Our target is a DUF2442 domain-containing protein from Hymenobacter qilianensis, possibly just one domain of it: MATITKVTVSLTMLNVFLSDNTVKPFFYTQPLATFLYTATPQQRENWDIQDKGRAVVWPDLGQSLGSSS

And here is our starting design, a minibinder of 79 residues: SEEEKEEFKQKIAEELMEEVARLVGSGLSDREIRRRIRNFIREKLRGAREVGLTDEEIEVFREDLLQAAREYVEFLKAQ

This is the structural model for those sequences.
Amino acid sequence: MATITKVTVSLTMLNVFLSDNTVKPFFYTQPLATFLYTATPQQRENWDIQDKGRAVVWPDLGQSLGSSS
Amino acid sequence: SEEEKEEFKQKIAEELMEEVARLVGSGLSDREIRRRIRNFIREKLRGAREVGLTDEEIEVFREDLLQAAREYVEFLKAQ
């Protein structure tokens, strides 16, 4: 079961890096990442890995993504 | 439509990540990997205007793809 090791944020997309050495891109206009659409660059970069890689959270936005996606 | 643009961008981003993984495992030099990534992105973006991306949207996306590829190369090398 793949877990999240880190994310990177760019101008248009979130890249979720996984423990199986793959990466999943999510554009900010997509439902899973839409909460990042109106966020500032600083807010987008303020993320933290939680639950042993089962989630990534953005405390400033009160949002999270799970690794099961 | 916005849906068509998103599908186009998603497909390219996914294909790029697969290509980066292939290139990093191939024994090529870092310089050659970067050259191949740049060329791959250029070729994949040839259809961008046809799905409705503006020149500005294409340039932003190109830069994001280049950065994502560099980050993924570094991630793979750290493993």
């Amino acid at each position: 079961m793949a877990t999240i090791t880190k994310v990177t944020v760019s101008l248009t997309m979130l890249n979720v890096f996984l423990s199986d050495n793959t990466v999943k891109p999510f554009f900010y206009t997509q439902p899973l990442a839409t909460f990042l659409y109106t966020a500032t660059p600083q807010q987008r970069e303020n993320w933290d890995i939680q639950d042993k890689g089962r989630a990534v959270v953005w405390p400033d936005l009160g949002q999270s993504l799970g690794s099961s996606s | 439509s916005e849906e068509e643009k998103e599908e186009f961008k998603q497909k390219i981003a996914e294909e790029l990540m697969e290509e980066v993984a292939r290139l990093v495992g191939s024994g090529l030099s870092d310089r050659e990997i970067r050259r191949r990534i740049r060329n791959f992105i250029r070729e994949k973006l040839r259809g961008a205007r046809e799905v409705g991306l503006t020149d500005e949207e294409i340039e932003v996306f190109r830069e994001d793809l280049l950065q994502a590829a560099r980050e993924y190369v570094e991630f793979l090398k750290a493993q």

Let's look at the site. The target's strands present the hydrophobic side chains of M13, F17, V23, P25 and F27, along with polar ones such as T8 and N21. Its loops supply S10, L11 and T12 in one stretch, and T29 and Q30 in another. The binder meets this surface mainly with its first and third helices.

We'll compare each variant with the incumbent, meaning the best design so far. Keep in mind that every structure is a computer model, and every effect on binding is predicted from those models rather than measured.

## Variant 1: L76A

Due to L76A, in helix 3, the predicted interaction is badly undermined. The leucine rests against target N21, and with alanine there the binder has no reliably modelled position on the target. Perhaps the larger side chain supports this end of the interface, but without a trustworthy structure that is only a guess. We keep the leucine.

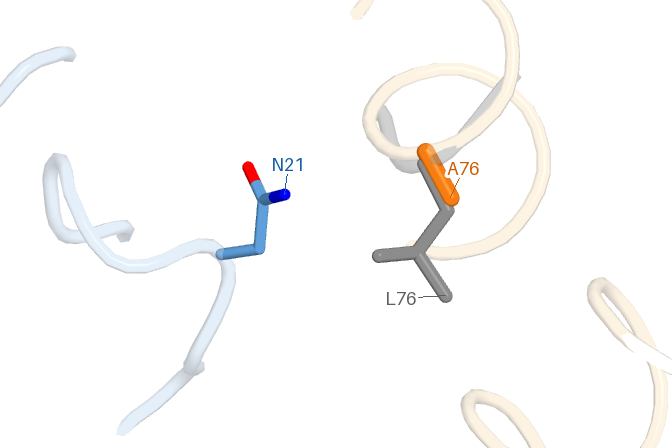
L76A is shown beside target N21, with the old side chain in gray, the new one in orange and the target's residues in blue. In every panel, a dashed line is a polar contact in that particular model; the description keeps to bonds found in a majority of the models.

## Variant 2: F75A

When F75A is introduced into the starting design, predicted binding is greatly weakened. This helix 3 phenylalanine lies against target F17 and N21, and without it no convincing complex emerges. I infer that the ring provides a broad hydrophobic contact that a methyl group cannot replace. F75 stays.

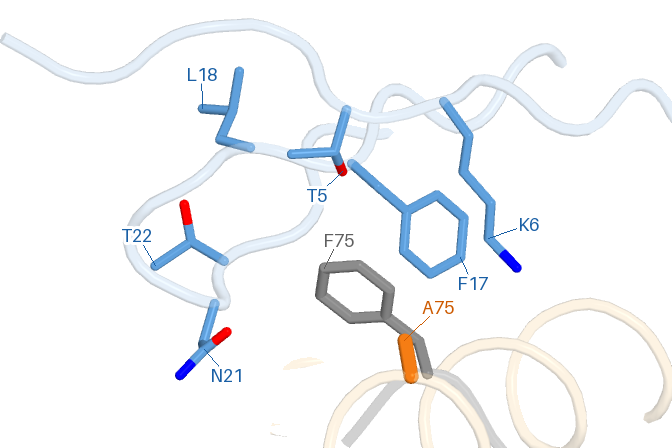
Here is F75A among target T5, K6, F17, L18, N21 and T22.

## Variant 3: M17F

If I had to sum up the prediction for M17F in a word, it'd be better. The methionine, on helix 1, touches target V23, while phenylalanine reaches both V23 and P25. A flat, rigid ring plausibly covers this nonpolar patch more fully, enough to outweigh binder Y72 losing its contact with target T22. We carry M17F forward.

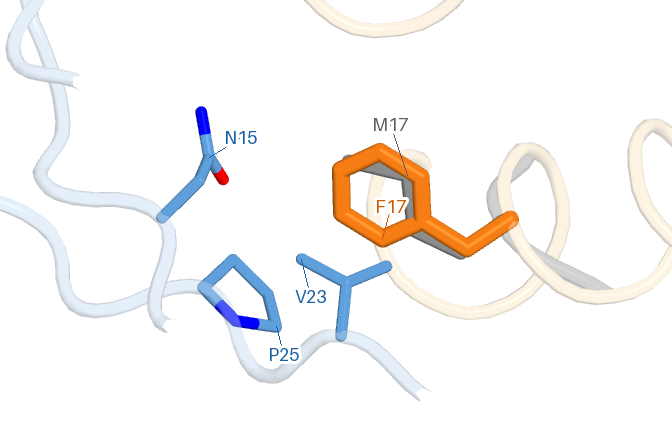
M17F appears with target N15, V23 and P25.

## Variant 4: A21R

With A21R, the modelled interaction is essentially undisturbed. The alanine, farther along helix 1, has no consistent partner on the target, and arginine only grazes target D20, N21 and T22. You might hope for a salt bridge to the aspartate, but such a glancing approach seems to add little. The incumbent stands.

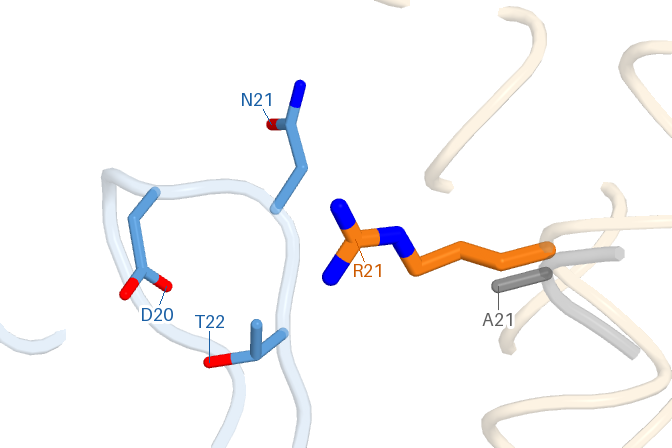
This view shows A21R with target D20, N21 and T22.

## Variant 5: A13V

When A13V goes into the incumbent, predicted binding improves. Alanine at this helix 1 position already sits against target P25 and F27. Valine keeps both and adds target M13, so its extra methyl groups probably fill spare room among hydrophobic neighbours. The incumbent now carries A13V and M17F.

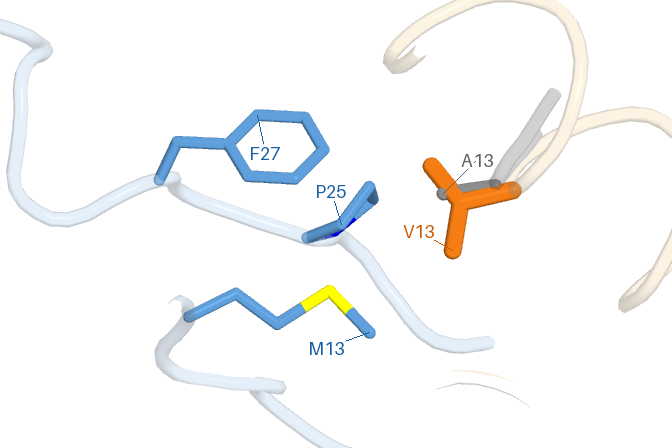
A13V is drawn with target M13, P25 and F27.

## Variant 6: A21R alongside V13

On this new background, my word for A21R's predicted effect is neutral. Where alanine has no lasting contact, arginine brushes target N21 and T22. Elsewhere, binder L76 gains contact with target N21, while binder F75 loses contact with target K6. Position 21 looks peripheral in both backgrounds, and we leave it as alanine.

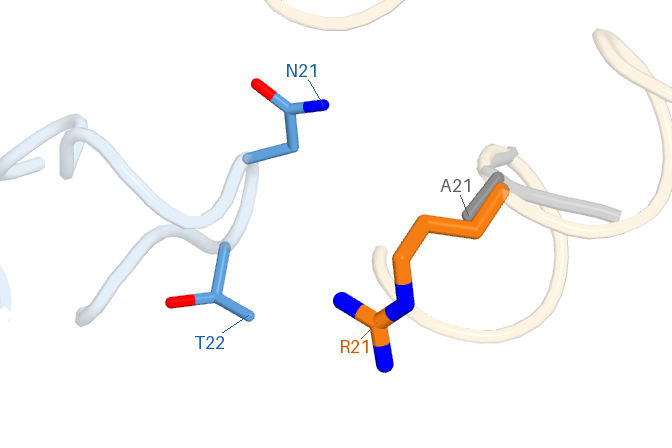
Here A21R is shown with target N21 and T22.

## Variant 7: Q79M

Due to Q79M, at the binder's C-terminal tip, the computed interaction is undermined. Glutamine and methionine both lie against target N21, so the contacts don't explain the drop. A polar amide may simply suit a chain end beside an asparagine better. We keep Q79.

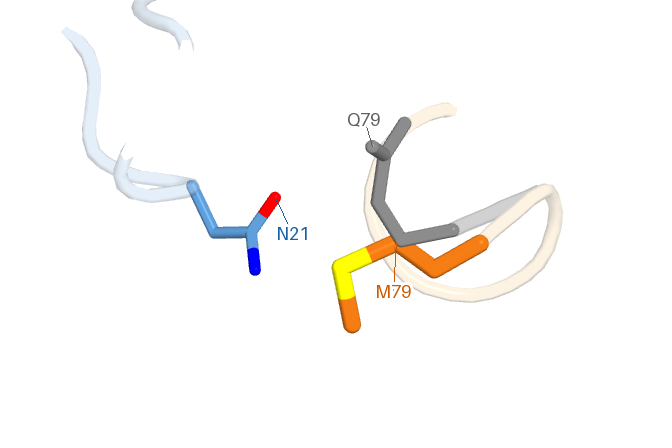
Q79M appears next to target N21.

## Variant 8: F17I

When F17I is introduced into helix 1, binding is predicted to weaken. Isoleucine still touches target V23 and P25, but the contacts of helix 3 change. Binder Y72 trades its hydrogen bond to the backbone of target N21 for a hydrogen bond and packing with target N15. Binder F75 leaves target T5 and K6 and picks up V23.

My reading is that the shorter, branched side chain seats the binder differently, so shape matters here as well as hydrophobicity. The phenylalanine stays.

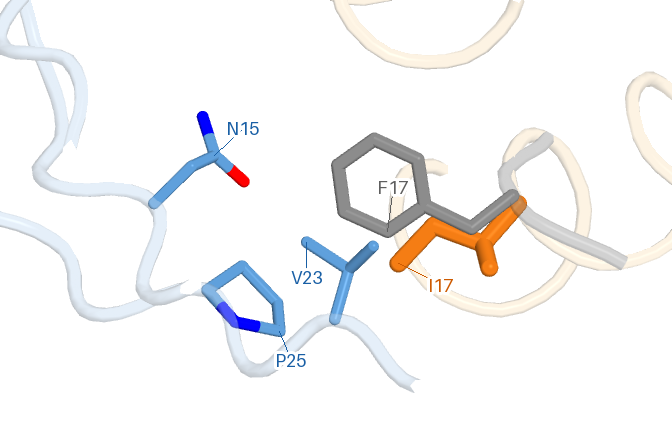
This is F17I with target N15, V23 and P25.

## Variant 9: K9L and F17Q

If I had to sum up K9L with F17Q, both in helix 1, the prediction would be much worse. In the incumbent, K9 leans on target F27, and binder F17 covers target V23 and P25. The variant cannot be placed on the target with any confidence. I suspect the polar glutamine facing a nonpolar patch, but the mutations come together and we can't divide the blame. Neither is kept.

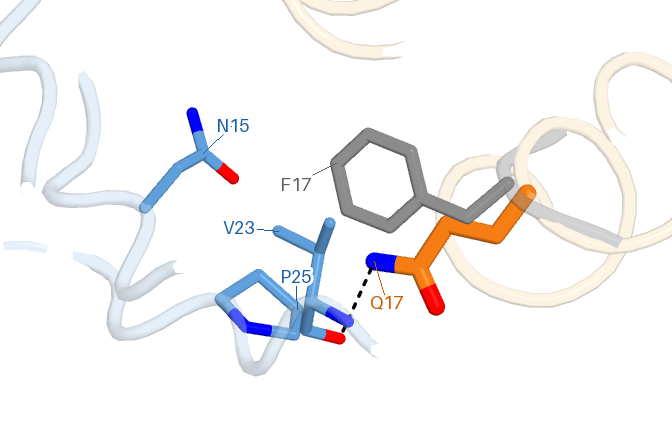
F17Q is shown with target N15, V23 and P25.

## Variant 10: Q67R

Under Q67R, in helix 3, the predicted interaction is about the same. Glutamine skims target V9, and arginine skims target S10 and L11 instead. Neither engages firmly, which may be why the extra length and charge make so little difference. We stay with glutamine.

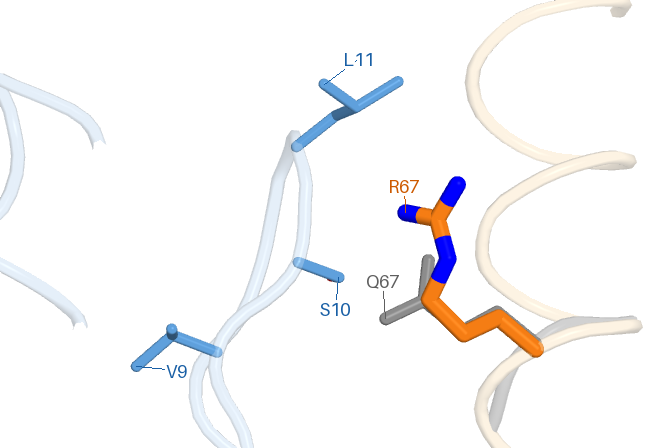
Here is Q67R with target V9, S10 and L11.

## Variant 11: E71D and F75L

When E71D and F75L enter helix 3 together, predicted binding is greatly weakened. Aspartate 71 touches target T8 and F17 but lacks the glutamate's hydrogen bond to T8. Leucine 75 keeps target F17 while giving up the ring's contacts with target T5, K6 and N21.

The losses spread, too: binder V13 parts from target F27, binder F17 from target P25, and binder D64 no longer nestles against target T12. Removing the ring would fit what we saw with F75A, though this pair isolates neither mutation. The incumbent is unchanged.

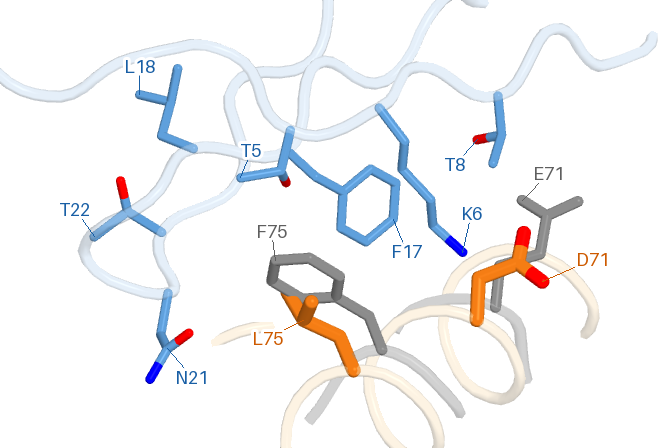
F75L and E71D appear with target residues including T5, K6, T8, F17 and N21.

## Variant 12: E6V

In a word, the prediction for E6V is worse. Near the start of helix 1, the glutamate hydrogen-bonds to target T29. Valine's side chain cannot do that and rests against target Q30 instead. Binder Q10 also loses its hydrogen bond to Q30, and binder F75 its contact with target T5. The new packing apparently doesn't repay those losses, so we set E6V aside.

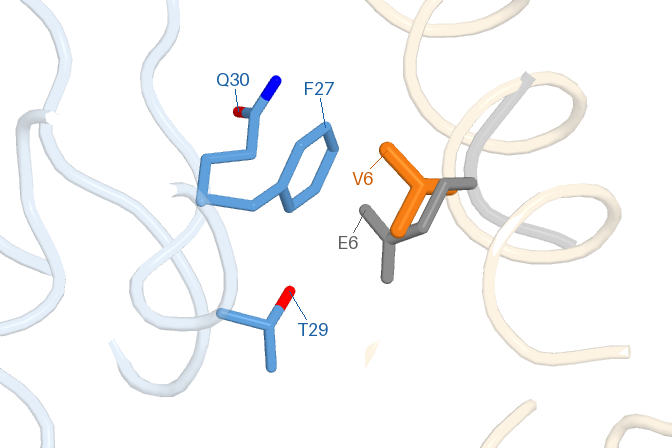
E6V is drawn with target F27, T29 and Q30.

## Variant 13: D64N

Due to D64N, the modelled interaction is severely undermined. From helix 3, the aspartate fits against target S10, L11 and T12, hydrogen-bonding to the side chains of S10 and T12 and the backbone of L11 and T12. Asparagine retains only hydrogen bonding to T12, and binder V60 loses target L11.

Why so much from a swap that hardly changes size? A carboxylate accepts hydrogen bonds at both oxygens, which suits a loop offering hydroxyls and backbone NH groups. Asparagine removes the charge and turns an acceptor into a donor, probably spoiling that match. D64 stays.

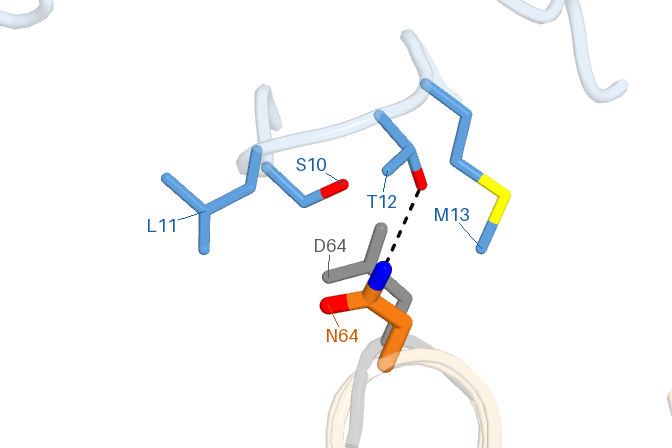
This view shows D64N with target S10, L11, T12 and M13.

## Variant 14: V13D

When V13D is introduced into helix 1, predicted binding falls sharply. Valine sits among target M13, P25 and F27, whereas the aspartate variant yields no dependable bound arrangement. The likely cost is stripping water from a charge in nonpolar surroundings, which also fits alanine being tolerated and valine preferred. We keep valine.

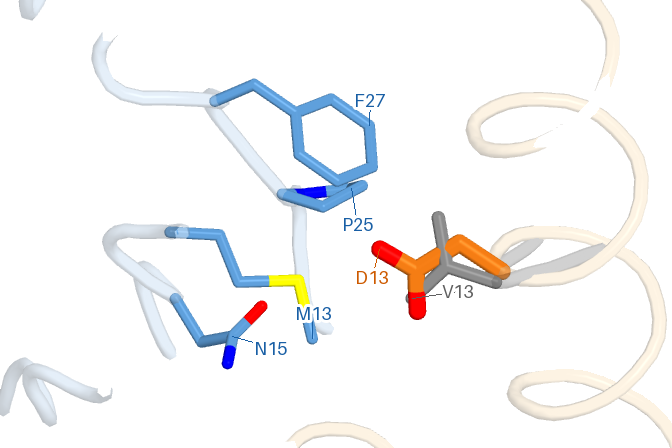
V13D, laid onto the earlier design's pose, is shown with target M13, N15, P25 and F27.

## Variant 15: E71L

If I had to sum up E71L, the computed verdict would be far worse. Leucine still reaches from helix 3 to target T8, but the glutamate's hydrogen bond is gone. Binder D64 also loses its packing against target S10, and binder F75 against target T5. This spot may prefer a polar or acidic partner for the threonine, and the leucine is not carried forward.

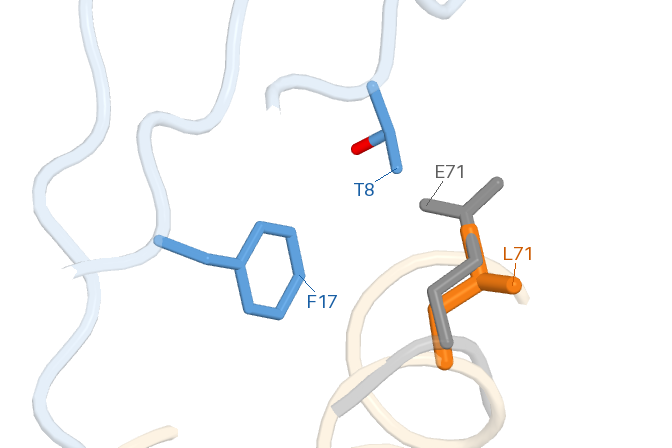
Here is E71L with target T8 and F17.

## Variant 16: E6T and E71D

Due to E6T and E71D together, the predicted interaction is reinforced. On helix 1, threonine keeps the hydrogen bond to target T29 and adds packing against target F27 and Q30. It is shaped much like valine, but has the hydroxyl that valine lacks. On helix 3, aspartate touches target T8 without the glutamate's hydrogen bond, and binder F75 loses target T5 and K6.

The new contacts are at position 6, but neither mutation is tested alone, so the credit belongs to the pair. Notice that the hydrogen bond to T8 is dispensable here, suggesting that leucine's trouble at 71 has more to do with polarity or shape. Both mutations join the incumbent.

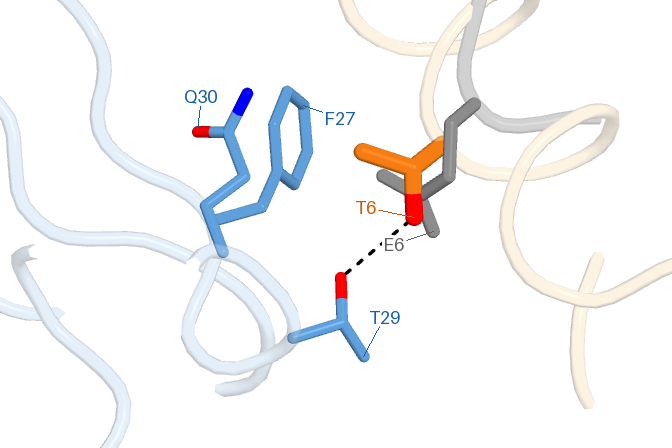
E6T appears with target F27, T29 and Q30.

## Variant 17: K9S and R70K

When K9S and R70K are introduced, binding to the target is predicted to weaken. On helix 1, serine touches target F27 as lysine does, but binder T6 loses its own contact with that ring. On helix 3, neither arginine nor lysine at 70 holds a contact with the target. Lysine's long chain at 9 may support the packing around F27, though an indirect effect of R70K remains possible. We take neither.

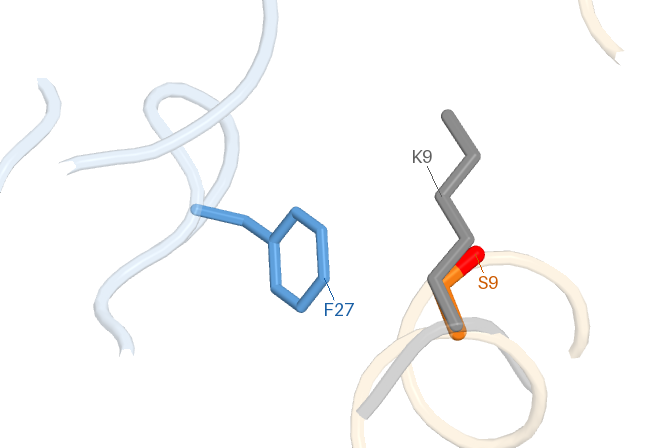
K9S is shown beside target F27.

## What this target wants

The best design overall carries E6T, A13V, M17F and E71D. It is predicted to bind far better than the starting design, with a confidently modelled interface, and its sequence is: SEEEKTEFKQKIVEELFEEVARLVGSGLSDREIRRRIRNFIREKLRGAREVGLTDEEIEVFREDLLQAARDYVEFLKAQ

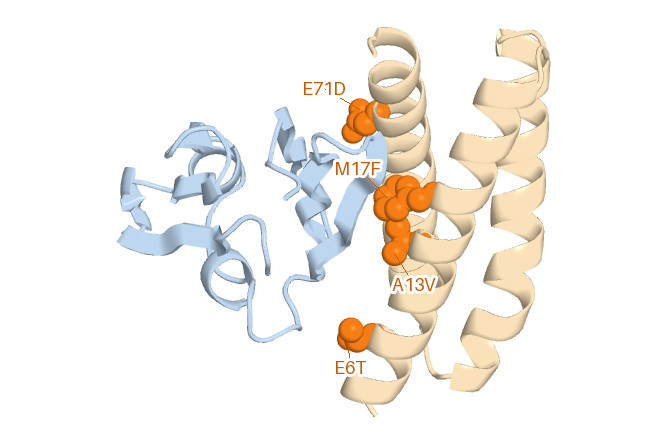
The whole final complex is shown with the target in pale blue, the binder in pale orange and the side chains that differ from the start as orange spheres.

So what should you take home? Along binder helix 1, the predictions favor well-fitted hydrophobic side chains: valine at 13 against target M13, P25 and F27, and phenylalanine at 17 over target V23 and P25. Toward target T29 and Q30, they favor residues that both pack and hydrogen-bond, as binder T6 and Q10 do. Binder K9 seems worth retaining, although it is only ever changed as part of a pair.

Along helix 3, they favor aspartate at 64 for the target's S10 to T12 loop, and an acidic residue at 71 beside target T8. They also favor phenylalanine at 75 against target F17 and N21, and glutamine at the binder's tip. Leucine at 76 is preferred to alanine, even though it has no steady target contact in the final model. Binder V60, F61 and Y72 sit in the interface too, but their preferences are untested.

As for what to avoid, the predictions argue against a negative charge at binder position 13, giving up the rings at 17 or 75, neutralizing D64, or putting purely hydrophobic side chains at 6, 71 or 79. And arginine at 21 or 67, where it merely brushes the target, brings no predicted gain.